# Mutating a minibinder against a Streptomyces Knr4/Smi1-like protein

The target is a Knr4/Smi1-like domain-containing protein from Streptomyces.

Target sequence: MHPAVERLTELVAPGPPRFRDWPAAERELGTTLPTDYRQLVETYGGGIFDETLWLLDPACPDDDYHLLAQAVRRAEILERLWEFEARPVQLEEPGTKVLPWAYIEGTGAMLYWLVKPEQEPDEWTVMFNEGRGPLWEHHHAHCASFLLAVLTRQGGTEYFPELPAAQHQFDSNDAILGQ

Starting binder: MDLKAAIESASSPRELVRALPAAARQLLDEGDDDMFLVAYRIYDPLSEELDEPDDEAEAQFPELLERYDRRRR

All structures and binding effects here are computed, not measured.

## Design 1: L37F/R41H

Both mutations sit in binder helix 3. Leu37 grazes the target's loops, while Arg41 lies against target Leu81, Arg132 and Gly133, forms a salt bridge with Glu85, and hydrogen-bonds to Asn129 and the backbone of Gly131 and Gly133.

Predicted binding falls far behind that of the parent, here the starting binder. No reliable pose emerges, probably in part because histidine is too short to reproduce arginine's network.

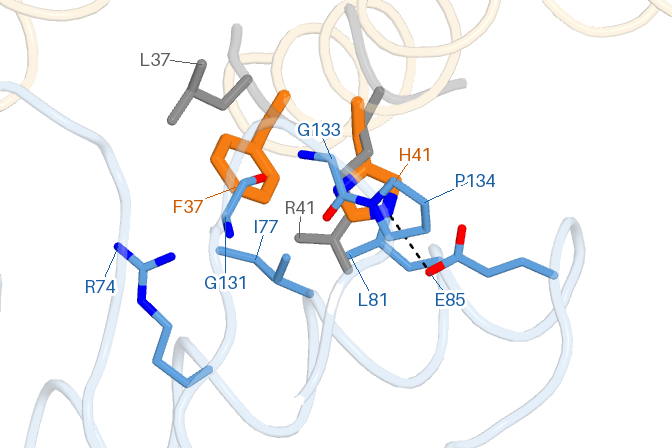
R41H and L37F near target Leu81, Glu85, Gly131 and Gly133, with old side chains gray, new ones orange and target residues blue. In every panel, a dashed line is a polar contact in that particular model; the text goes by what most predictions agree on, which may be fewer bonds.

## Design 2: L27A/D44L

Neither Leu27 in binder helix 2 nor Asp44 in helix 3 touches the target consistently.

The pair is predicted to stabilize the complex, and this design becomes the parent. Ala27 stays off the interface, and Leu44 only brushes target Arg132. Elsewhere, binder Met35 now meets target Ile77, binder Leu46 meets target Phe84, and binder Asp34 no longer sits near the like-charged target Asp64. The benefit may come from helix 3 seating better, though neither mutation can be credited alone.

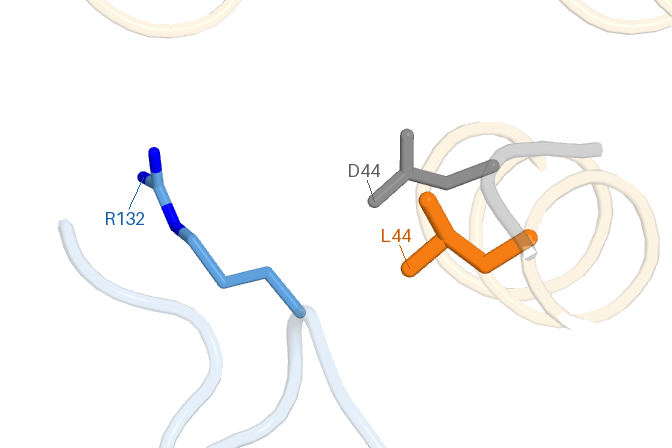
D44L beside target Arg132.

## Design 3: L16Y/I42R

Leu16 in binder helix 2 and Ile42 in helix 3 both rest against target Phe84.

The model estimates that L16Y/I42R sharply diminishes binding, and it cannot place the binder with confidence. A charge and a bulkier, more polar ring plausibly spoil the greasy pocket around that phenylalanine.

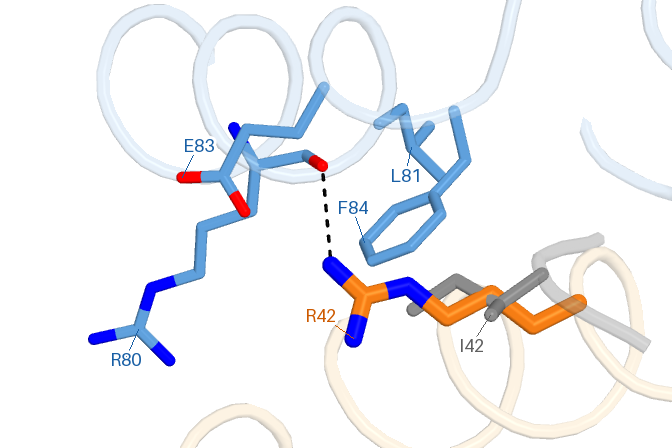
I42R with target Arg80, Leu81, Glu83 and Phe84.

## Design 4: I42N/Y68D

Binder Ile42 contacts target Phe84, and Tyr68 in binder helix 4 skims target Thr107, Gly108 and Arg132.

In the prediction, these mutations strongly disfavor complex formation. There is no dependable pose to inspect, but both trade nonpolar surface for small polar groups that are costly to bury.

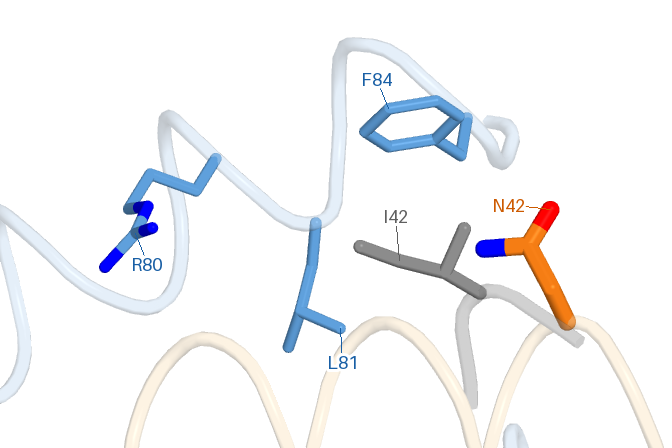
I42N with target Arg80, Leu81 and Phe84.

## Design 5: I42Y/Y68F

Binder Ile42, next to target Phe84, becomes aromatic, while binder Tyr68, at the edge of the target's loops, loses its hydroxyl.

Computed binding trails the parent's by a wide margin. Tyr42 still reaches target Phe84, Phe68 lies against target Thr107 and Arg132, and new contacts appear elsewhere. However, binder Ile7, Leu16 and Met35 lose target Arg80, Phe84 and Ile77, respectively. The larger ring at 42 may wedge that side of the interface open.

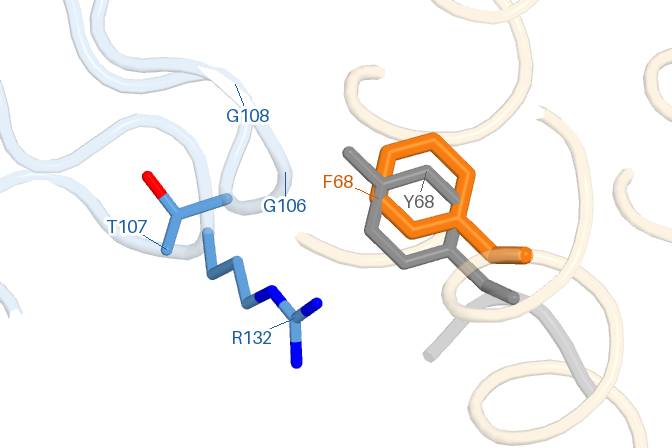
Y68F with target Gly106, Thr107, Gly108 and Arg132.

## Design 6: Q26E/I42V

Gln26 in binder helix 2 has no lasting target contact, whereas Ile42 touches target Phe84.

The modelled complex is about as stable as before, so the parent stays. Glu26 finds no steady partner, and Val42 keeps the Phe84 contact. Valine apparently preserves enough of isoleucine's branched, nonpolar shape.

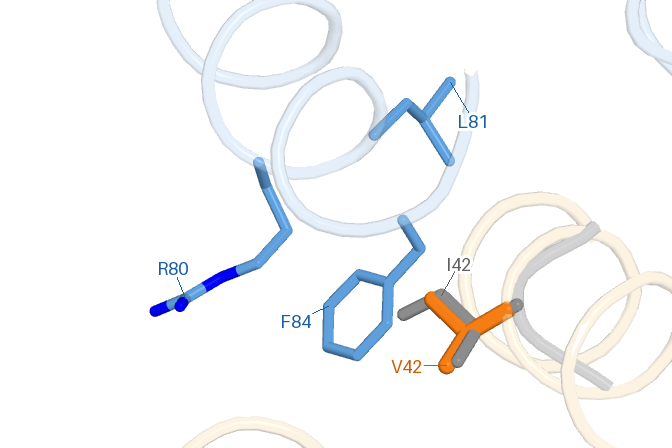
I42V with target Arg80, Leu81 and Phe84.

## Design 7: R41F/L46M

Binder Arg41 links target Glu85 to the loop around Gly131, and Leu46, further along binder helix 3, leans on target Phe84.

The model estimates a large loss of binding and offers no trustworthy pose. Phenylalanine can supply neither the salt bridge nor the side-chain hydrogen bonds, making it the likelier cause, though Met46 is not tested alone.

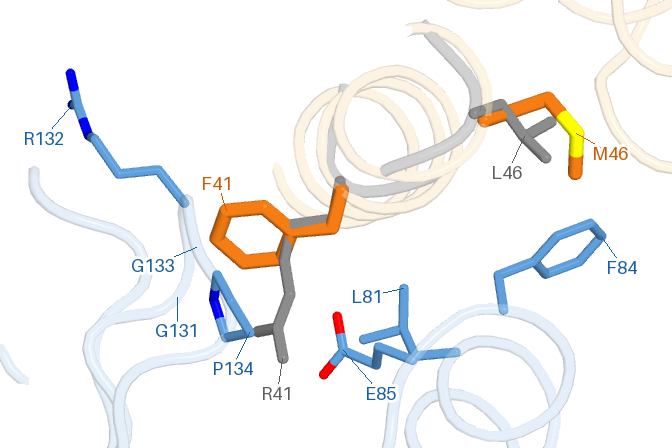
R41F/L46M laid onto the parent's pose, near target Leu81, Phe84, Glu85 and Gly131.

## Design 8: R41Y/D69Q

Both original residues form salt bridges: binder Arg41 with target Glu85, and Asp69 in binder helix 4 with target Arg132.

This pair is expected to disfavor complex formation heavily, and the binder's placement becomes uncertain. Tyrosine and glutamine can hydrogen-bond, but these neutral groups presumably cannot replace the charge pairing.

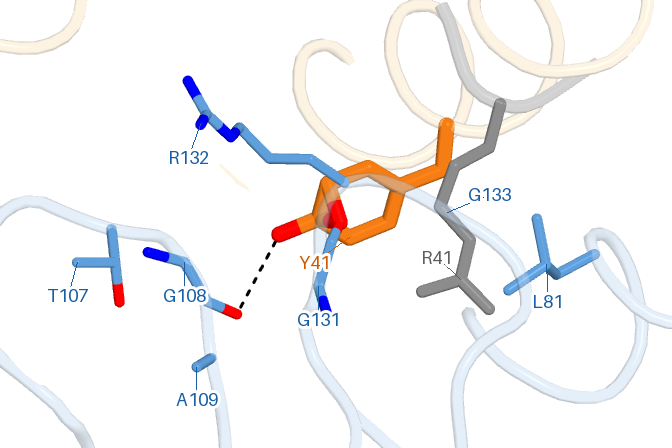
R41Y with target Leu81, Thr107, Gly108 and Arg132.

## Design 9: L16I/L37A

In the parent, binder Leu16 touches target Phe84 and binder Leu37 lies against target Arg132.

Predicted binding is far below the parent's, with no convincing pose. Branching closer to the backbone at 16 and a cavity at 37 could each loosen the packing, but their effects cannot be separated.

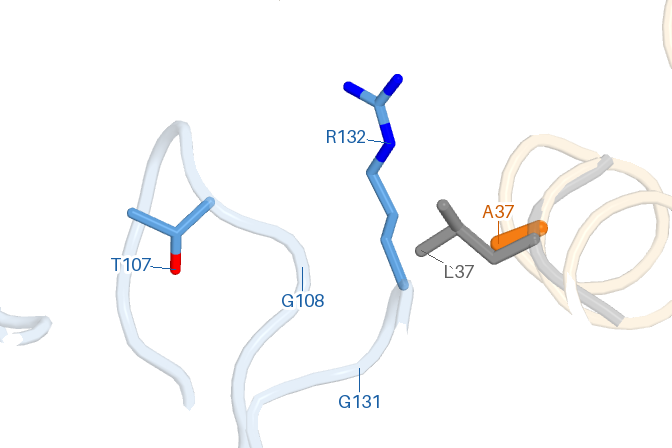
L37A with target Thr107, Gly108, Gly131 and Arg132.

## Design 10: I42V/D69R

Binder Ile42 sits against target Phe84, and binder Asp69 pairs with target Arg132.

The computed outcome is a less stable complex. Val42 keeps its contact, but Arg69 puts a positive charge beside target Arg132, and new contacts between binder Arg72 and target Tyr103 do not compensate. Since valine is tolerated in design 6, the charge reversal is the probable cause.

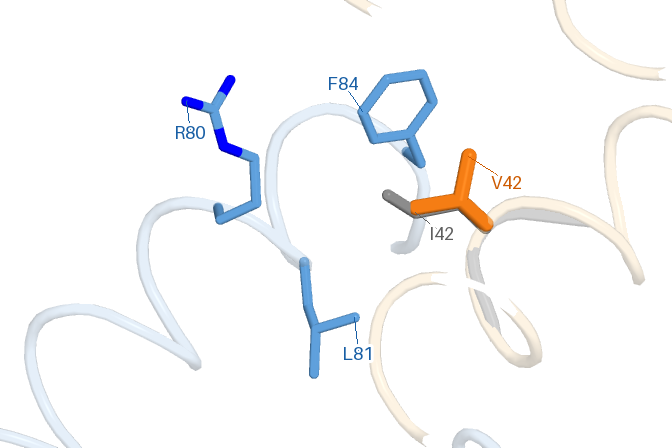
I42V beside target Arg80, Leu81 and Phe84.

## Design 11: P45A/E49R

In binder helix 3, Pro45 only grazes target Phe84, and Glu49 has no regular partner on the target.

The model estimates that P45A/E49R boosts binding, and this design becomes the parent. Ala45 settles against target Phe84, which Arg49 touches lightly. Removing proline may give a more regular helix and closer packing, although the charge change could also contribute.

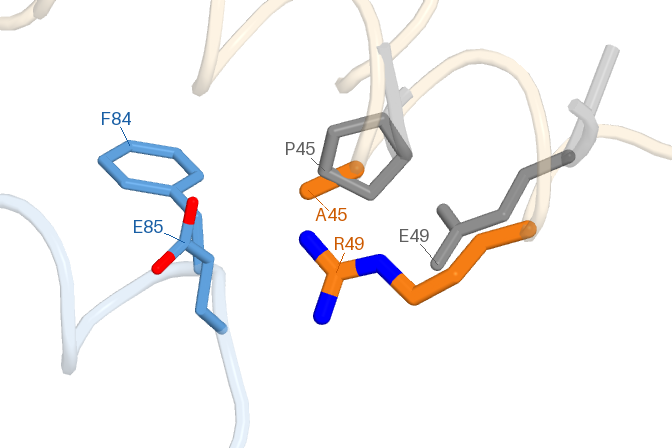
P45A/E49R with target Phe84 and Glu85.

## Design 12: R41Y/I42V

Binder Arg41 holds its polar network around target Glu85 and Asn129, while neighboring Ile42 contacts target Phe84.

By the prediction, complex formation is strongly disfavored, and no pose is well supported. Given valine's earlier tolerance, this points to the loss of Arg41, even with binder Asp69 intact.

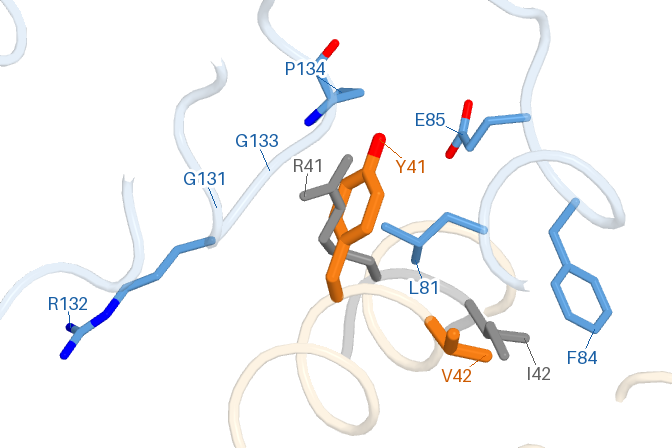
R41Y/I42V with target Leu81, Phe84, Glu85 and Gly133.

## Design 13: I42M/R49G

Binder Ile42 presses on target Phe84, and binder Arg49 just reaches the same residue.

Modelled binding trails the parent's. Met42 retains Phe84, but Gly49 has no steady contact, binder Ile7 and Leu16 both lose Phe84, and Ile7 also leaves target Arg80. As with tyrosine, a longer residue at 42 may displace its neighbors. Glycine could also weaken the helix.

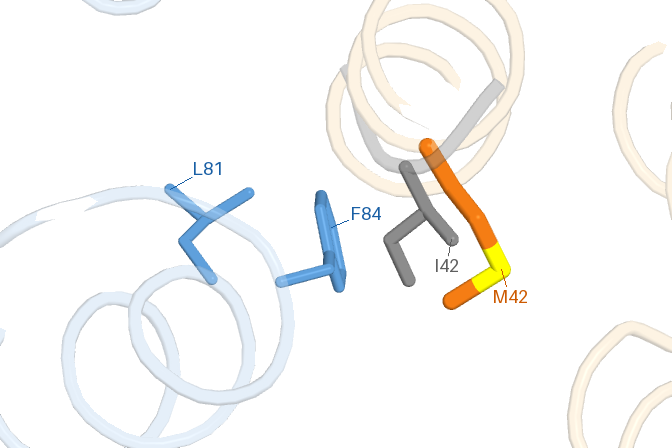
I42M with target Leu81 and Phe84.

## Design 14: L37F/R72K

Binder Leu37 contacts target Arg132. Arg72, in binder helix 4, forms a salt bridge with target Glu105 and rests on Gly106.

Predicted stability is essentially unchanged, and the parent is kept. Phe37 touches target Gly108 as well as Arg132, while Lys72 keeps Gly106 but loses the salt bridge. These effects may be small or may cancel. The tolerance of Phe37 further implicates R41H in design 1.

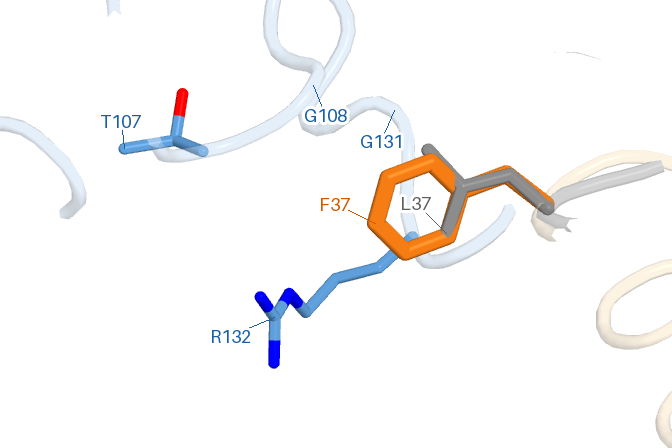
L37F with target Thr107, Gly108, Gly131 and Arg132.

## Design 15: A45L/R72W

Binder Ala45 sits against target Phe84, and binder Arg72 engages target Glu105 and Gly106.

The model estimates diminished binding. Leu45 touches target Phe84 and Glu85, Trp72 lies on target Glu105 and Gly106 without a salt bridge, and binder Leu37 loses target Arg132. Added bulk seems a likelier explanation than the missing bridge, which design 14 also lacks.

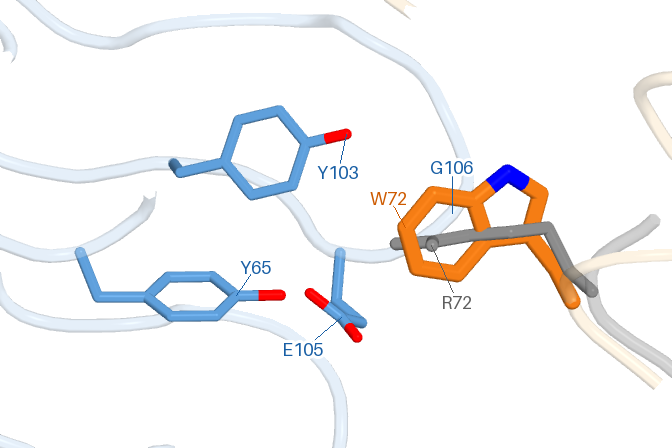
R72W with target Tyr65, Tyr103, Glu105 and Gly106.

## Design 16: R41I/D69S

Binder Arg41 and Asp69 pair with target Glu85 and Arg132, respectively.

These mutations are expected to disfavor complex formation severely, and no credible pose results. Both replacements are short and uncharged, so they probably leave those target charges unsatisfied.

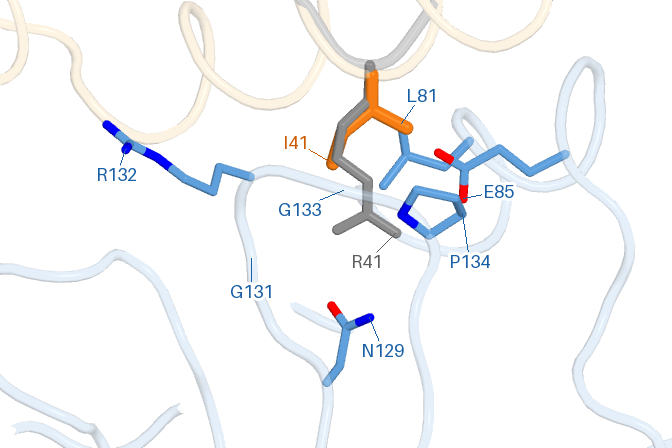
R41I laid onto the parent's pose, near target Leu81, Glu85, Asn129 and Gly131.

## Design 17: A45G/R72P

Binder Ala45 contacts target Phe84, while Arg72, near the binder's C-terminus, reaches target Glu105 and Gly106.

Predicted binding resembles that of the parent, which is retained. Gly45 only skims Phe84, binder Ile7 loses that ring, and Pro72 makes no lasting contact. The contacts do not explain why these losses cost so little, though a proline so near the chain's end has little helix to disrupt.

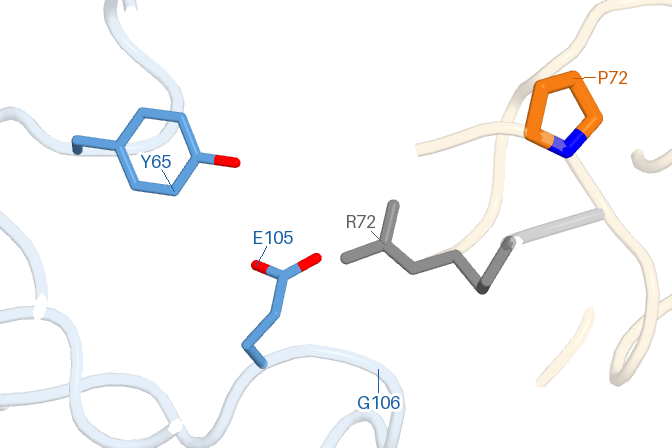
R72P with target Tyr65, Glu105 and Gly106.

## The overall best: L27A/D44L/P45A/E49R

Design 11, which also carries the mutations of design 2, is the best overall. It has a confidently modelled interface and is predicted to bind far better than the starting binder.

Final sequence: MDLKAAIESASSPRELVRALPAAARQALDEGDDDMFLVAYRIYLALSERLDEPDDEAEAQFPELLERYDRRRR

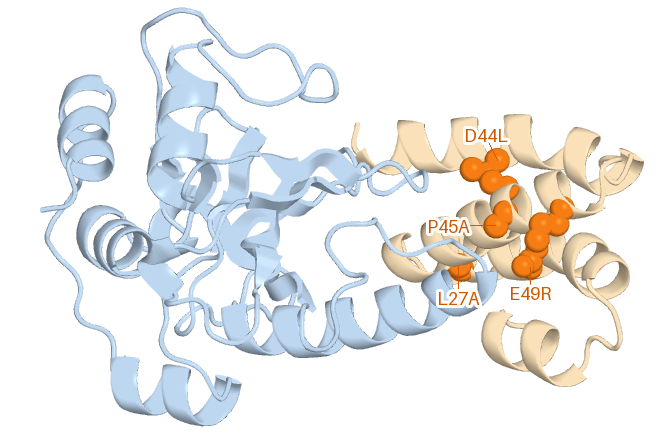
The final complex, with the target pale blue, the binder pale orange and side chains that differ from the start as orange spheres.

## What this target wants

Above all, the predictions favor arginine at binder position 41, where its length and charged tip connect target Glu85, Asn129 and the backbone of Gly131 and Gly133. Every design with histidine, phenylalanine, tyrosine or isoleucine there fares far worse, although each carries a second mutation.

They also favor a snug nonpolar pocket around target Phe84, built from binder Ile7, Leu16, Ile42, Ala45 and Leu46. Position 42 suits isoleucine or valine, while designs with polar, aromatic or longer residues there lose ground. Position 45 appears to suit alanine or glycine. Nearby, binder Met35 and Val38 cover target Ile77, and position 37 accepts leucine or phenylalanine against target Arg132.

At the rim, the preferred design sets acidic residues against the target's arginines: binder Asp69 with Arg132, Asp32 with Arg73, and Asp34 with Arg73 and Arg74. Of these, only Asp69 is varied, and a positive charge there appears unfavorable. The salt bridge from binder Arg72 looks dispensable. Overall, the predictions favor keeping the central contacts, avoiding extra bulk around target Phe84, and seeking gains at positions that initially touch the target little or not at all.